Binding this site on the Fe/B12 periplasmic-binding domain-containing protein from an unclassified Streptococcus means handling mixed chemistry: aromatic rings and methionines lie among arginines and aspartate-rich loops. The binder is an antibody Fv, numbered sequentially along each chain. All structures and binding effects here come from computation, not experiment.

Target: MDAREAVFAENVKAKFGNQKLMYLRVTDNDIRYYAYGHFGYLYDTYHFNRAETFNPDDMFQVIDPDKLKDINPDLLIVQADSQELLENKLKNNPVWSSLKAVQNNKVIYADYSTYMLGFGIISQEAIMKQISDEWGLN

Starting Fv: VH: QVQLQESGPGLVKPSETLSLTCAVSGYSISSGFFWGWIRQPPGKGLEWIGSINLRGRTYYNPSLKSRVTISVDTSKNQFSLKLSSVTAADTAVYYCAGITGPDNPFDNWGQGTLVTVSS VL: QSVLTQPPSVSAAPGQKVTISCSGSSSNIGKNIVSWYQQLPGTAPKRLIYDSNKRASGIPDRFSGSKSGTSATLGITGLQTGDEADYYCGTWGRGLVIVFGGGTKLEIK

Predicted starting complex, target first:
């Protein structure tokens, strides 16, 4: 596990450098940005950079979809509670098509159980594999 | 269907260590988000003791932090609580509970077990 | 003394409506979700509301939750004698700790 994560983190640094990642969850209440606690592994283990300021004491921060234009992350991982919510709360907002991550085809659509609940070796390997396959890390 | 069941001694002497185990059935403990312990002194309110995730990271109530240890045993599908240096103030019903997602705190509770601290 | 403040008790007649308040701070309710729990006499707590305003599975729609600023509210309409219980709010606090309110005893008279 640790050796595979270390290799993956080196590949992330080599490919993306200073590029910024945002993990978003789309719920029927809001859009949530996660960057610490549960999702610390994306940054502390995989060595992605945070796209927006995050208080490490918070579980998540609510993100206004219109504010995404100002944040404009290079990389997006999006987990939506349903396809309908993804379309209605995020993709149908005109800001979506203007984002760098969208224009450069750097959006991963995440499975809830793998990313949100995935603390074990199998889930972490699946996460690293999906990122590698979709964003060309090998 | 998820079931949680506390077990451990119902009587603990002052200055000793309270030790409880929560057995989880109908659900893999590895699929949870956090696993936690809550207590309730007789006739009083709920007090969160602490929580643990499956990578072993623990979060403890600051008022209890120096005396609390929570651990998980994935091979037995169990997690446990140790509370050291107990006094009569630690007499309470102890509940174990699960958190299956960041917006679902304590969606499943055990039945609770009374632990009395007495000479 | 609880981090989250609830009234110690409320009372109402069958069929009426009641609200139970939960007051916190910007470091807990102000930026985190709120859950509500019902504890019937002699039983473990049961979750009524999660994510501030969503009913748990099997909870009738006469139970509702809302959150505004640093406060949250549990609403119960069409009160029944079986609703007599203690009610607790809970939320994430700073450093991913969990905090509960002191509890509210609902009496049906």
């Amino acid at each position: 596990m640790d050796a595979r994560e270390a290799v993956f983190a080196e590949n992330v640094k080599a490919k993306f450098g200073n590029q910024k990642l945002m993990y978003l969850r789309v719920t029927d209440n809001d859009i949530r940005y996660y960057a610490y606690g549960h999702f610390g592994y994306l940054y502390d283990t995989y060595h992605f950079n945070r796209a927006e300021t995050f208080n490490p004491d918070d579980m998540f921060q609510v993100i206004d979809p219109d504010k995404l234009k100002d944040i404009n992350p290079d990389l997006l991982i999006v987990q939506a509670d349903s396809q309908e919510l993804l379309e209605n709360k995020l993709k149908n907002n005109p800001v979506w098509s203007s984002l760098k991550a969208v224009q450069n085809n750097k959006v991963i659509y995440a499975d809830y159980s793998t990313y949100m609940l995935g603390f074990g070796i199998i889930s972490q390997e699946a996460i690293m594999k999906q990122i590698s396959d979709e964003w060309g890390l090998n | 269907q998820v079931q949680l069941q506390e077990s451990g001694p119902g009587l603990v002497k002052p200055s000793e260590t309270l030790s409880l185990t929560c057995a989880v059935s109908g659900y893999s403990i590895s699929s949870g988000f956090f696993w936690g312990w809550i207590r309730q002194p007789p006739g009083k309110g709920l007090e969160w003791i602490g929580s643990i995730n499956l990578r072993g990271r623990t979060y403890y109530n600051p008022s209890l932090k120096s005396r609390v240890t929570i651990s998980v045993d994935t091979s037995k599908n169990q997690f446990s609580l140790k509370l050291s240096s107990v006094t009569a103030a630690d007499t309470a019903v102890y509940y174990c509970a699960g958190i299956t997602g960041p917006d679902n705190p304590f969606d499943n509770w055990g039945q609770g077990t009374l632990v009395t601290v007495s000479s | 003394q609880s981090v989250l403040t609830q009234p110690p008790s409320v009372s109402a007649a069958p069929g009426q409506k009641v609200t139970i308040s939960c007051s916190g701070s910007s470091s807990n309710i102000g930026k985190n979700i709120v859950s509500w729990y019902q504890q019937l006499p002699g039983t473990a707590p049961k979750r009524l509301i999660y994510d501030s305003n969503k009913r748990a599975s099997g909870i009738p729609d006469r139970f509702s939750g809302s959150k505004s600023g640093t406060s949250a509210t549990l609403g119960i309409t069409g009160l029944q004698t079986g609703d007599e219980a203690d009610y607790y709010c809970g939320t994430w606090g700073r450093g991913l700790v969990i905090v509960f309110g002191g509890g509210t005893k609902l009496e049906i008279k």

Each mutant is compared with the parent, meaning the best design so far.

Heavy G101E, in CDR-H3, is predicted to bind better. Glycine and glutamate both only graze target Y112, so the gain may be indirect. Heavy F33, F34 and L54 pick up packing on target M116, M59 and F119 respectively, while heavy P102 leaves target Y34 and M59, and light I33 eases off target F60. This becomes the parent.

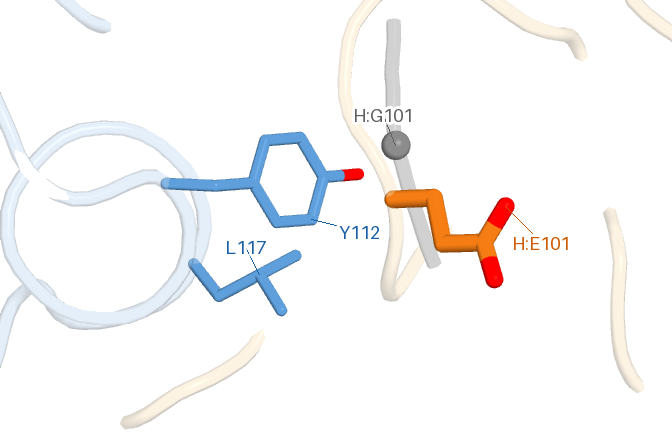
Heavy G101E near target Y112 and L117, with the old side chain gray, the new one orange and target residues blue. Each close-up shows one of several predicted models, with close polar atoms joined by dashes; some don't hold up in repeat predictions, and the text doesn't count them.

Heavy P102E is predicted to bind far worse and is dropped. The proline rests on target Y112 and M116, whereas the glutamate mutant cannot be placed reliably. A charge probably suits this nonpolar spot poorly, and the loop also loses proline's rigidity.

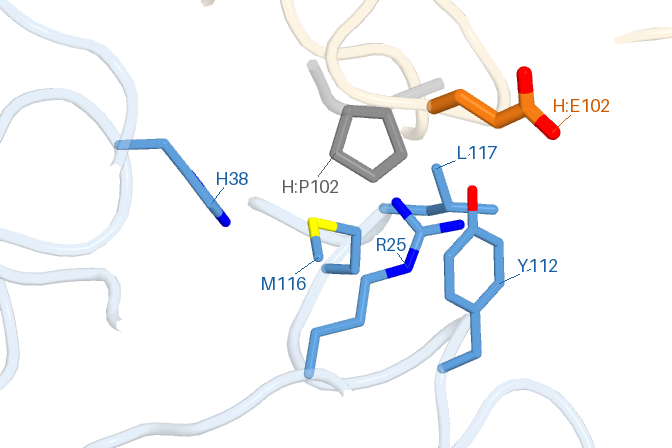
Heavy P102E with target R25, H38, Y112, M116 and L117.

For heavy F33Y/L54N with light I33V, predicted binding is much better. Heavy Y33, in CDR-H1, keeps the ring's packing on target H38, M116 and F119, gives up L117, and adds a hydrogen bond to the M116 backbone. Heavy N54 lies against target F119 as the leucine did, and light V33 still just brushes target R32 and F60. The new hydroxyl is a tempting explanation, but its share cannot be separated. All three mutations carry forward.

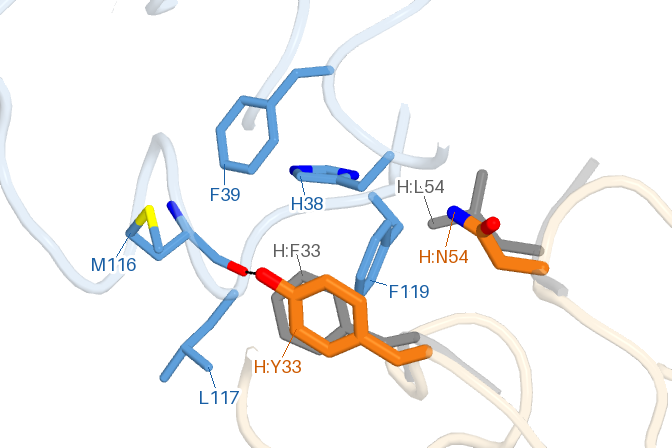
Heavy F33Y/L54N with target H38, F39, M116, L117 and F119.

Heavy D103W is predicted to bind far worse. This CDR-H3 aspartate forms salt bridges with target R25 and R32, hydrogen bonds to Y34, and packs against Y34 and F60. With tryptophan, no trustworthy complex emerges. A bulky neutral ring cannot pair with the arginines, which likely explains the loss, so the aspartate stays.

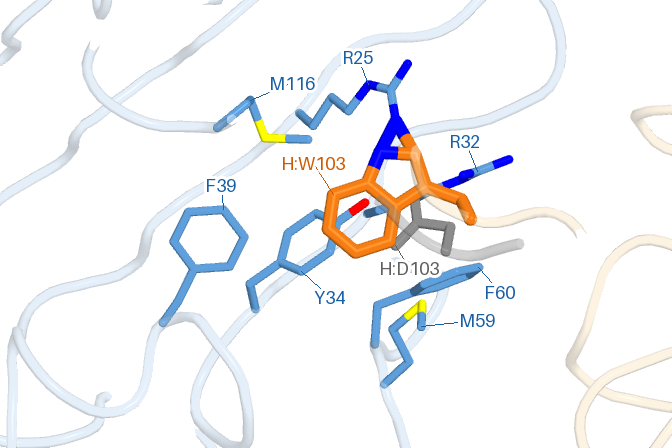
Heavy D103W among target R25, R32, Y34, F39, M59, F60 and M116.

Combining heavy Y33F with light N32Y/V33P also gives much worse predicted binding. Light Y32 hydrogen bonds to target D58 and packs on F60, where the asparagine only skimmed M59, and light P33 settles against F60 too. However, heavy F33 loses both the packing and the backbone bond at target M116, and heavy P102 comes off target Y112. The new CDR-L1 contacts apparently do not compensate, and the parent stands.

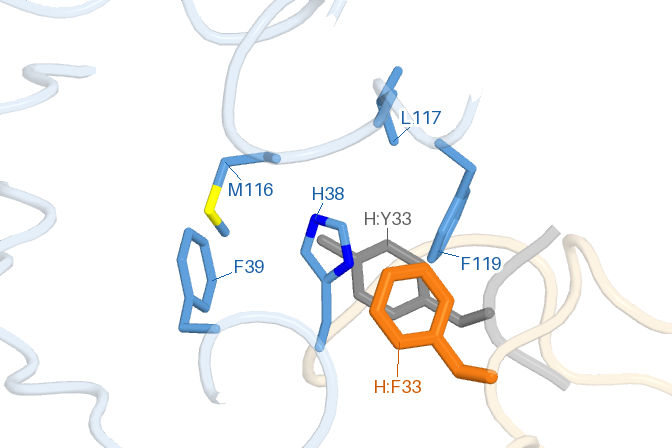
Heavy Y33F beside target H38, F39, M116, L117 and F119.

Paired instead with light G95N, heavy Y33F is predicted to bind worse and is again discarded. The phenylalanine packs on target H38 and L117, without the tyrosine's hold on M116 and F119. Light N95, like the glycine, hardly reaches target D57. Both Y33F mutants point toward a useful hydroxyl, though neither tests it alone.

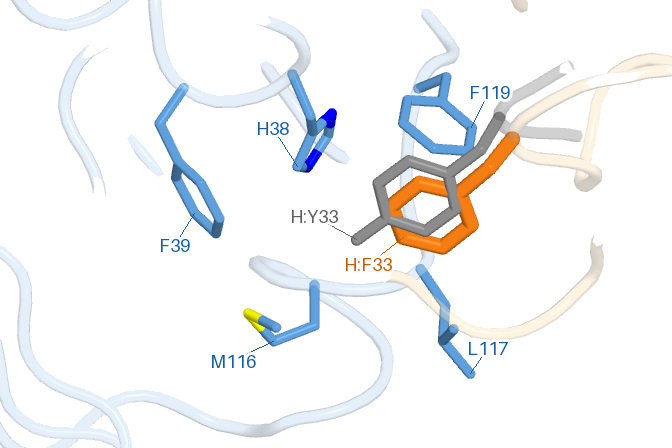
Heavy Y33F with target H38, F39, M116, L117 and F119.

Heavy P102I is predicted to bind worse. Isoleucine keeps target M116 and trades Y112 for H38 and F39. Elsewhere, heavy R55 and light K31 gain packing on target F119 and D58, but heavy Y33 loses target F119 and light L96 loses target M59. Since charged and nonpolar replacements both fall short, proline's shape or backbone constraint probably matters, and it is retained.

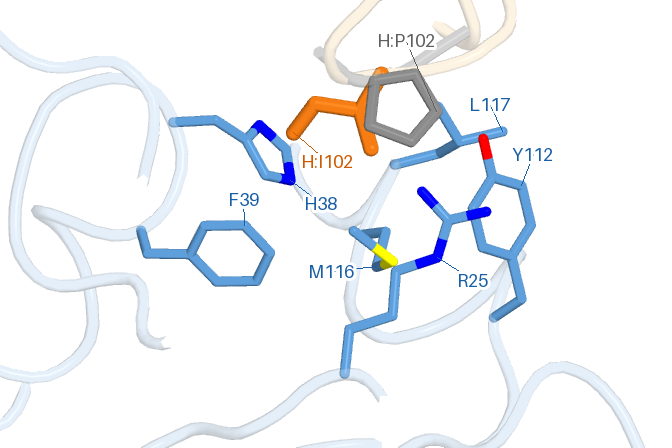
Heavy P102I with target R25, H38, F39, Y112, M116 and L117.

Predicted binding is also worse for heavy E101D with light K54M/G95L. Heavy D101 gains a salt bridge to target R25, and the heavy T100 backbone bonds to target Y112. Against that, light M54 in CDR-L2 replaces a salt bridge to target D28 with simple packing, heavy Y33 lets go of target M116, and heavy P102 loses target Y112. Light L95 remains marginal to target D57. The blame cannot be divided, and none of the mutations is kept.

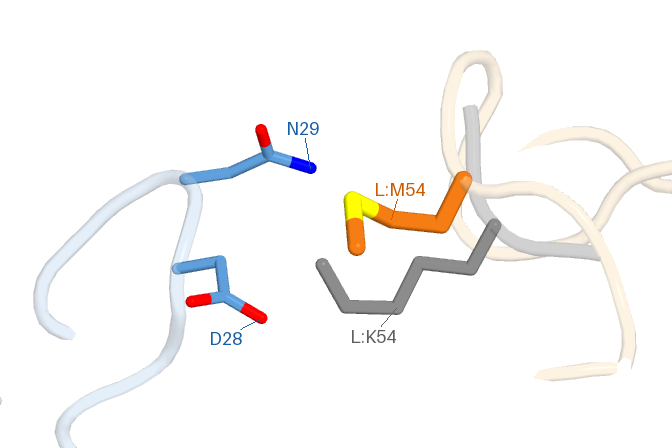
Light K54M next to target D28 and N29.

Light G95D on its own is predicted to bind far worse, leaving the parent unchanged. Where glycine makes only glancing contact in CDR-L3, aspartate puts a negative charge close to target D57, making repulsion a likely cost. The loop may also prefer glycine, although the asparagine and leucine versions come with other mutations and cannot settle that.

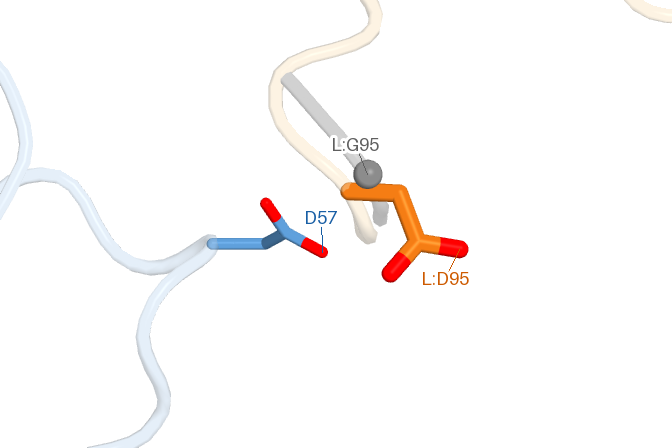
Light G95D beside target D57.

With light W92D, the Fv is predicted to bind much worse, and the mutation is set aside. The CDR-L3 tryptophan lies against target M59, while the aspartate version has no dependable binding mode. A broad ring suits methionine's flexible, nonpolar side chain, and a small carboxylate presumably cannot replace that surface.

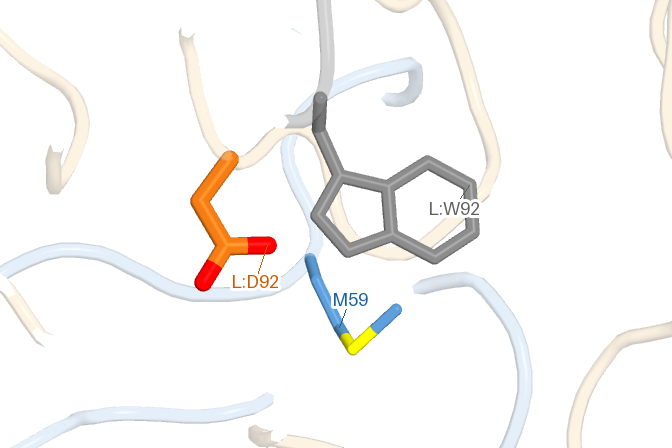
Light W92D with target M59.

Heavy S30R/G32A is predicted to bind better and becomes the parent. Both CDR-H1 positions remain at the fringe of target F119, and heavy Y33 actually loses its packing on target M116. The contacts do not explain the gain.

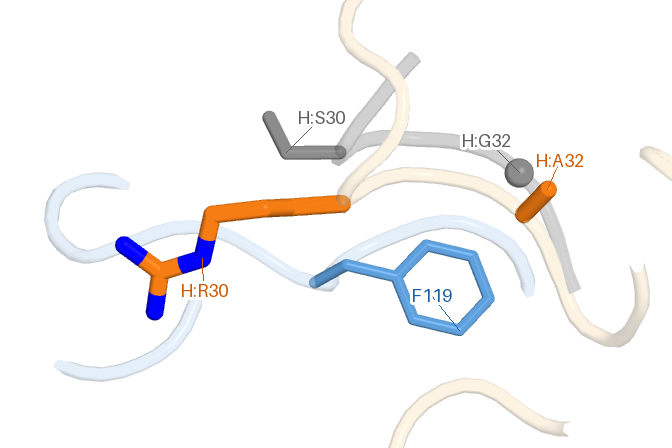
Heavy S30R/G32A near target F119.

Heavy R55H, in CDR-H2, improves predicted binding again and is carried forward. Arginine skirts target G37, H38, G40 and Y41, while histidine skirts only G37 and H38. No new interaction accounts for this, though a shorter, mostly neutral side chain may be easier to accommodate at this edge.

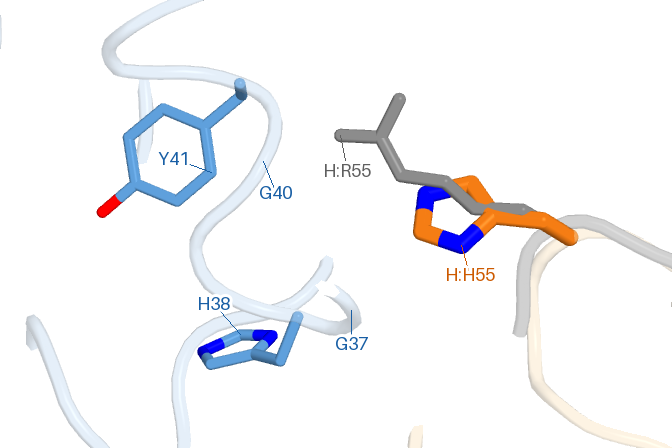
Heavy R55H with target G37, H38, G40 and Y41.

Light K31Y is predicted to bind far worse and is rejected. The CDR-L1 lysine forms a salt bridge with target D58, and the tyrosine mutant's placement is uncertain. The likely problem is removing a positive charge from beside an acidic loop.

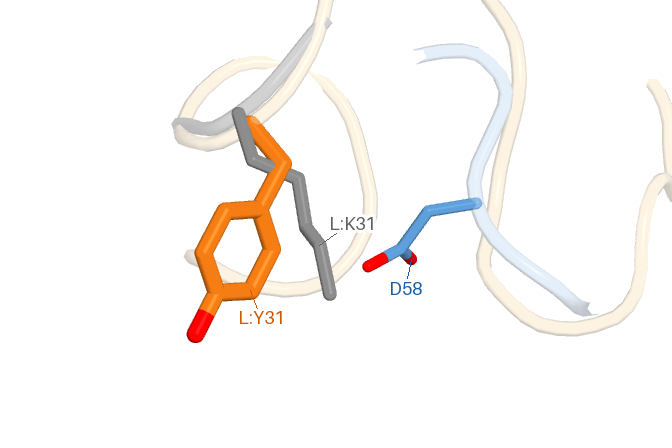
Light K31Y, overlaid on the parent's pose, with target D58.

Heavy N54Q with light L96Y is predicted to bind worse. Heavy Q54 keeps target F119 and adds a hydrogen bond to H38. Light L96 packs along target D57, D58 and M59, and the tyrosine keeps D57 and M59 while bonding to the P56 and D58 backbone. Heavy F34, however, loses target M59. The larger side chains may disturb the fit more than their hydrogen bonds repay, so neither is adopted.

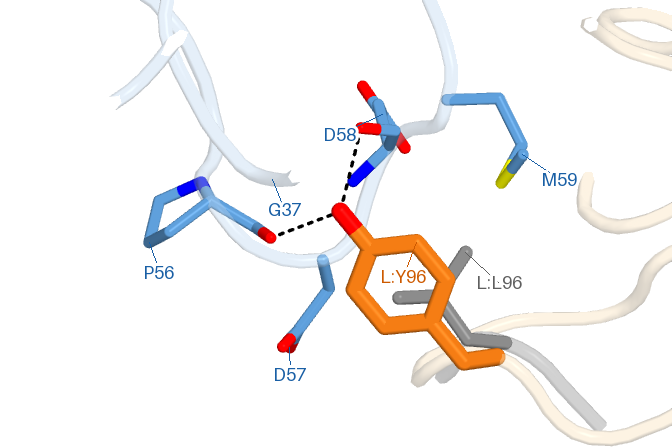
Light L96Y with target G37, P56, D57, D58 and M59.

The best design overall carries heavy S30R/G32A/F33Y/L54N/R55H/G101E and light I33V. It is predicted to bind far better than the starting Fv, with a confidently modelled interface.

Final Fv: VH: QVQLQESGPGLVKPSETLSLTCAVSGYSIRSAYFWGWIRQPPGKGLEWIGSINNHGRTYYNPSLKSRVTISVDTSKNQFSLKLSSVTAADTAVYYCAGITEPDNPFDNWGQGTLVTVSS VL: QSVLTQPPSVSAAPGQKVTISCSGSSSNIGKNVVSWYQQLPGTAPKRLIYDSNKRASGIPDRFSGSKSGTSATLGITGLQTGDEADYYCGTWGRGLVIVFGGGTKLEIK

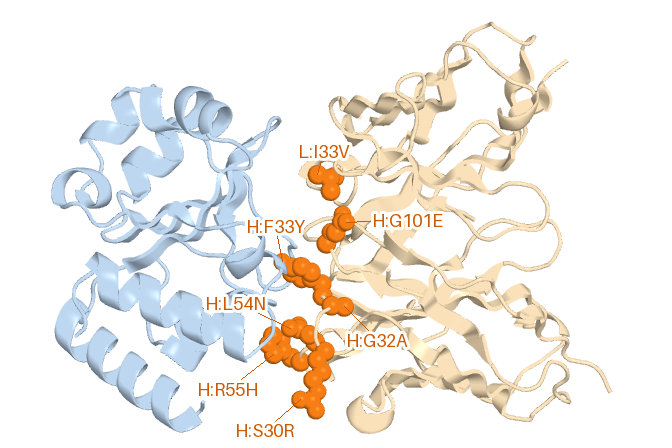
The final complex, with the target pale blue, the binder pale orange and side chains that differ from the start as orange spheres.

For this target, the predictions favor matched charges alongside well-fitted rings. Heavy 103 wants aspartate facing target R25 and R32, and light 31 wants lysine facing target D58. Light D51 and K54 also pair with target R32 and D28 respectively, though neither is tested alone. On the nonpolar side, keep heavy P102 against target Y112 and M116, and light W92 on target M59, flanked by heavy F34 and light L96. Tyrosine looks preferable at heavy 33, where it packs on target H38 and F119 and bonds to the M116 backbone.

The predictions disfavor acids at heavy 102, light 92 and light 95, and aromatics in place of the charges at heavy 103 and light 31. They also warn against adding hydrogen bonds at the expense of existing packing.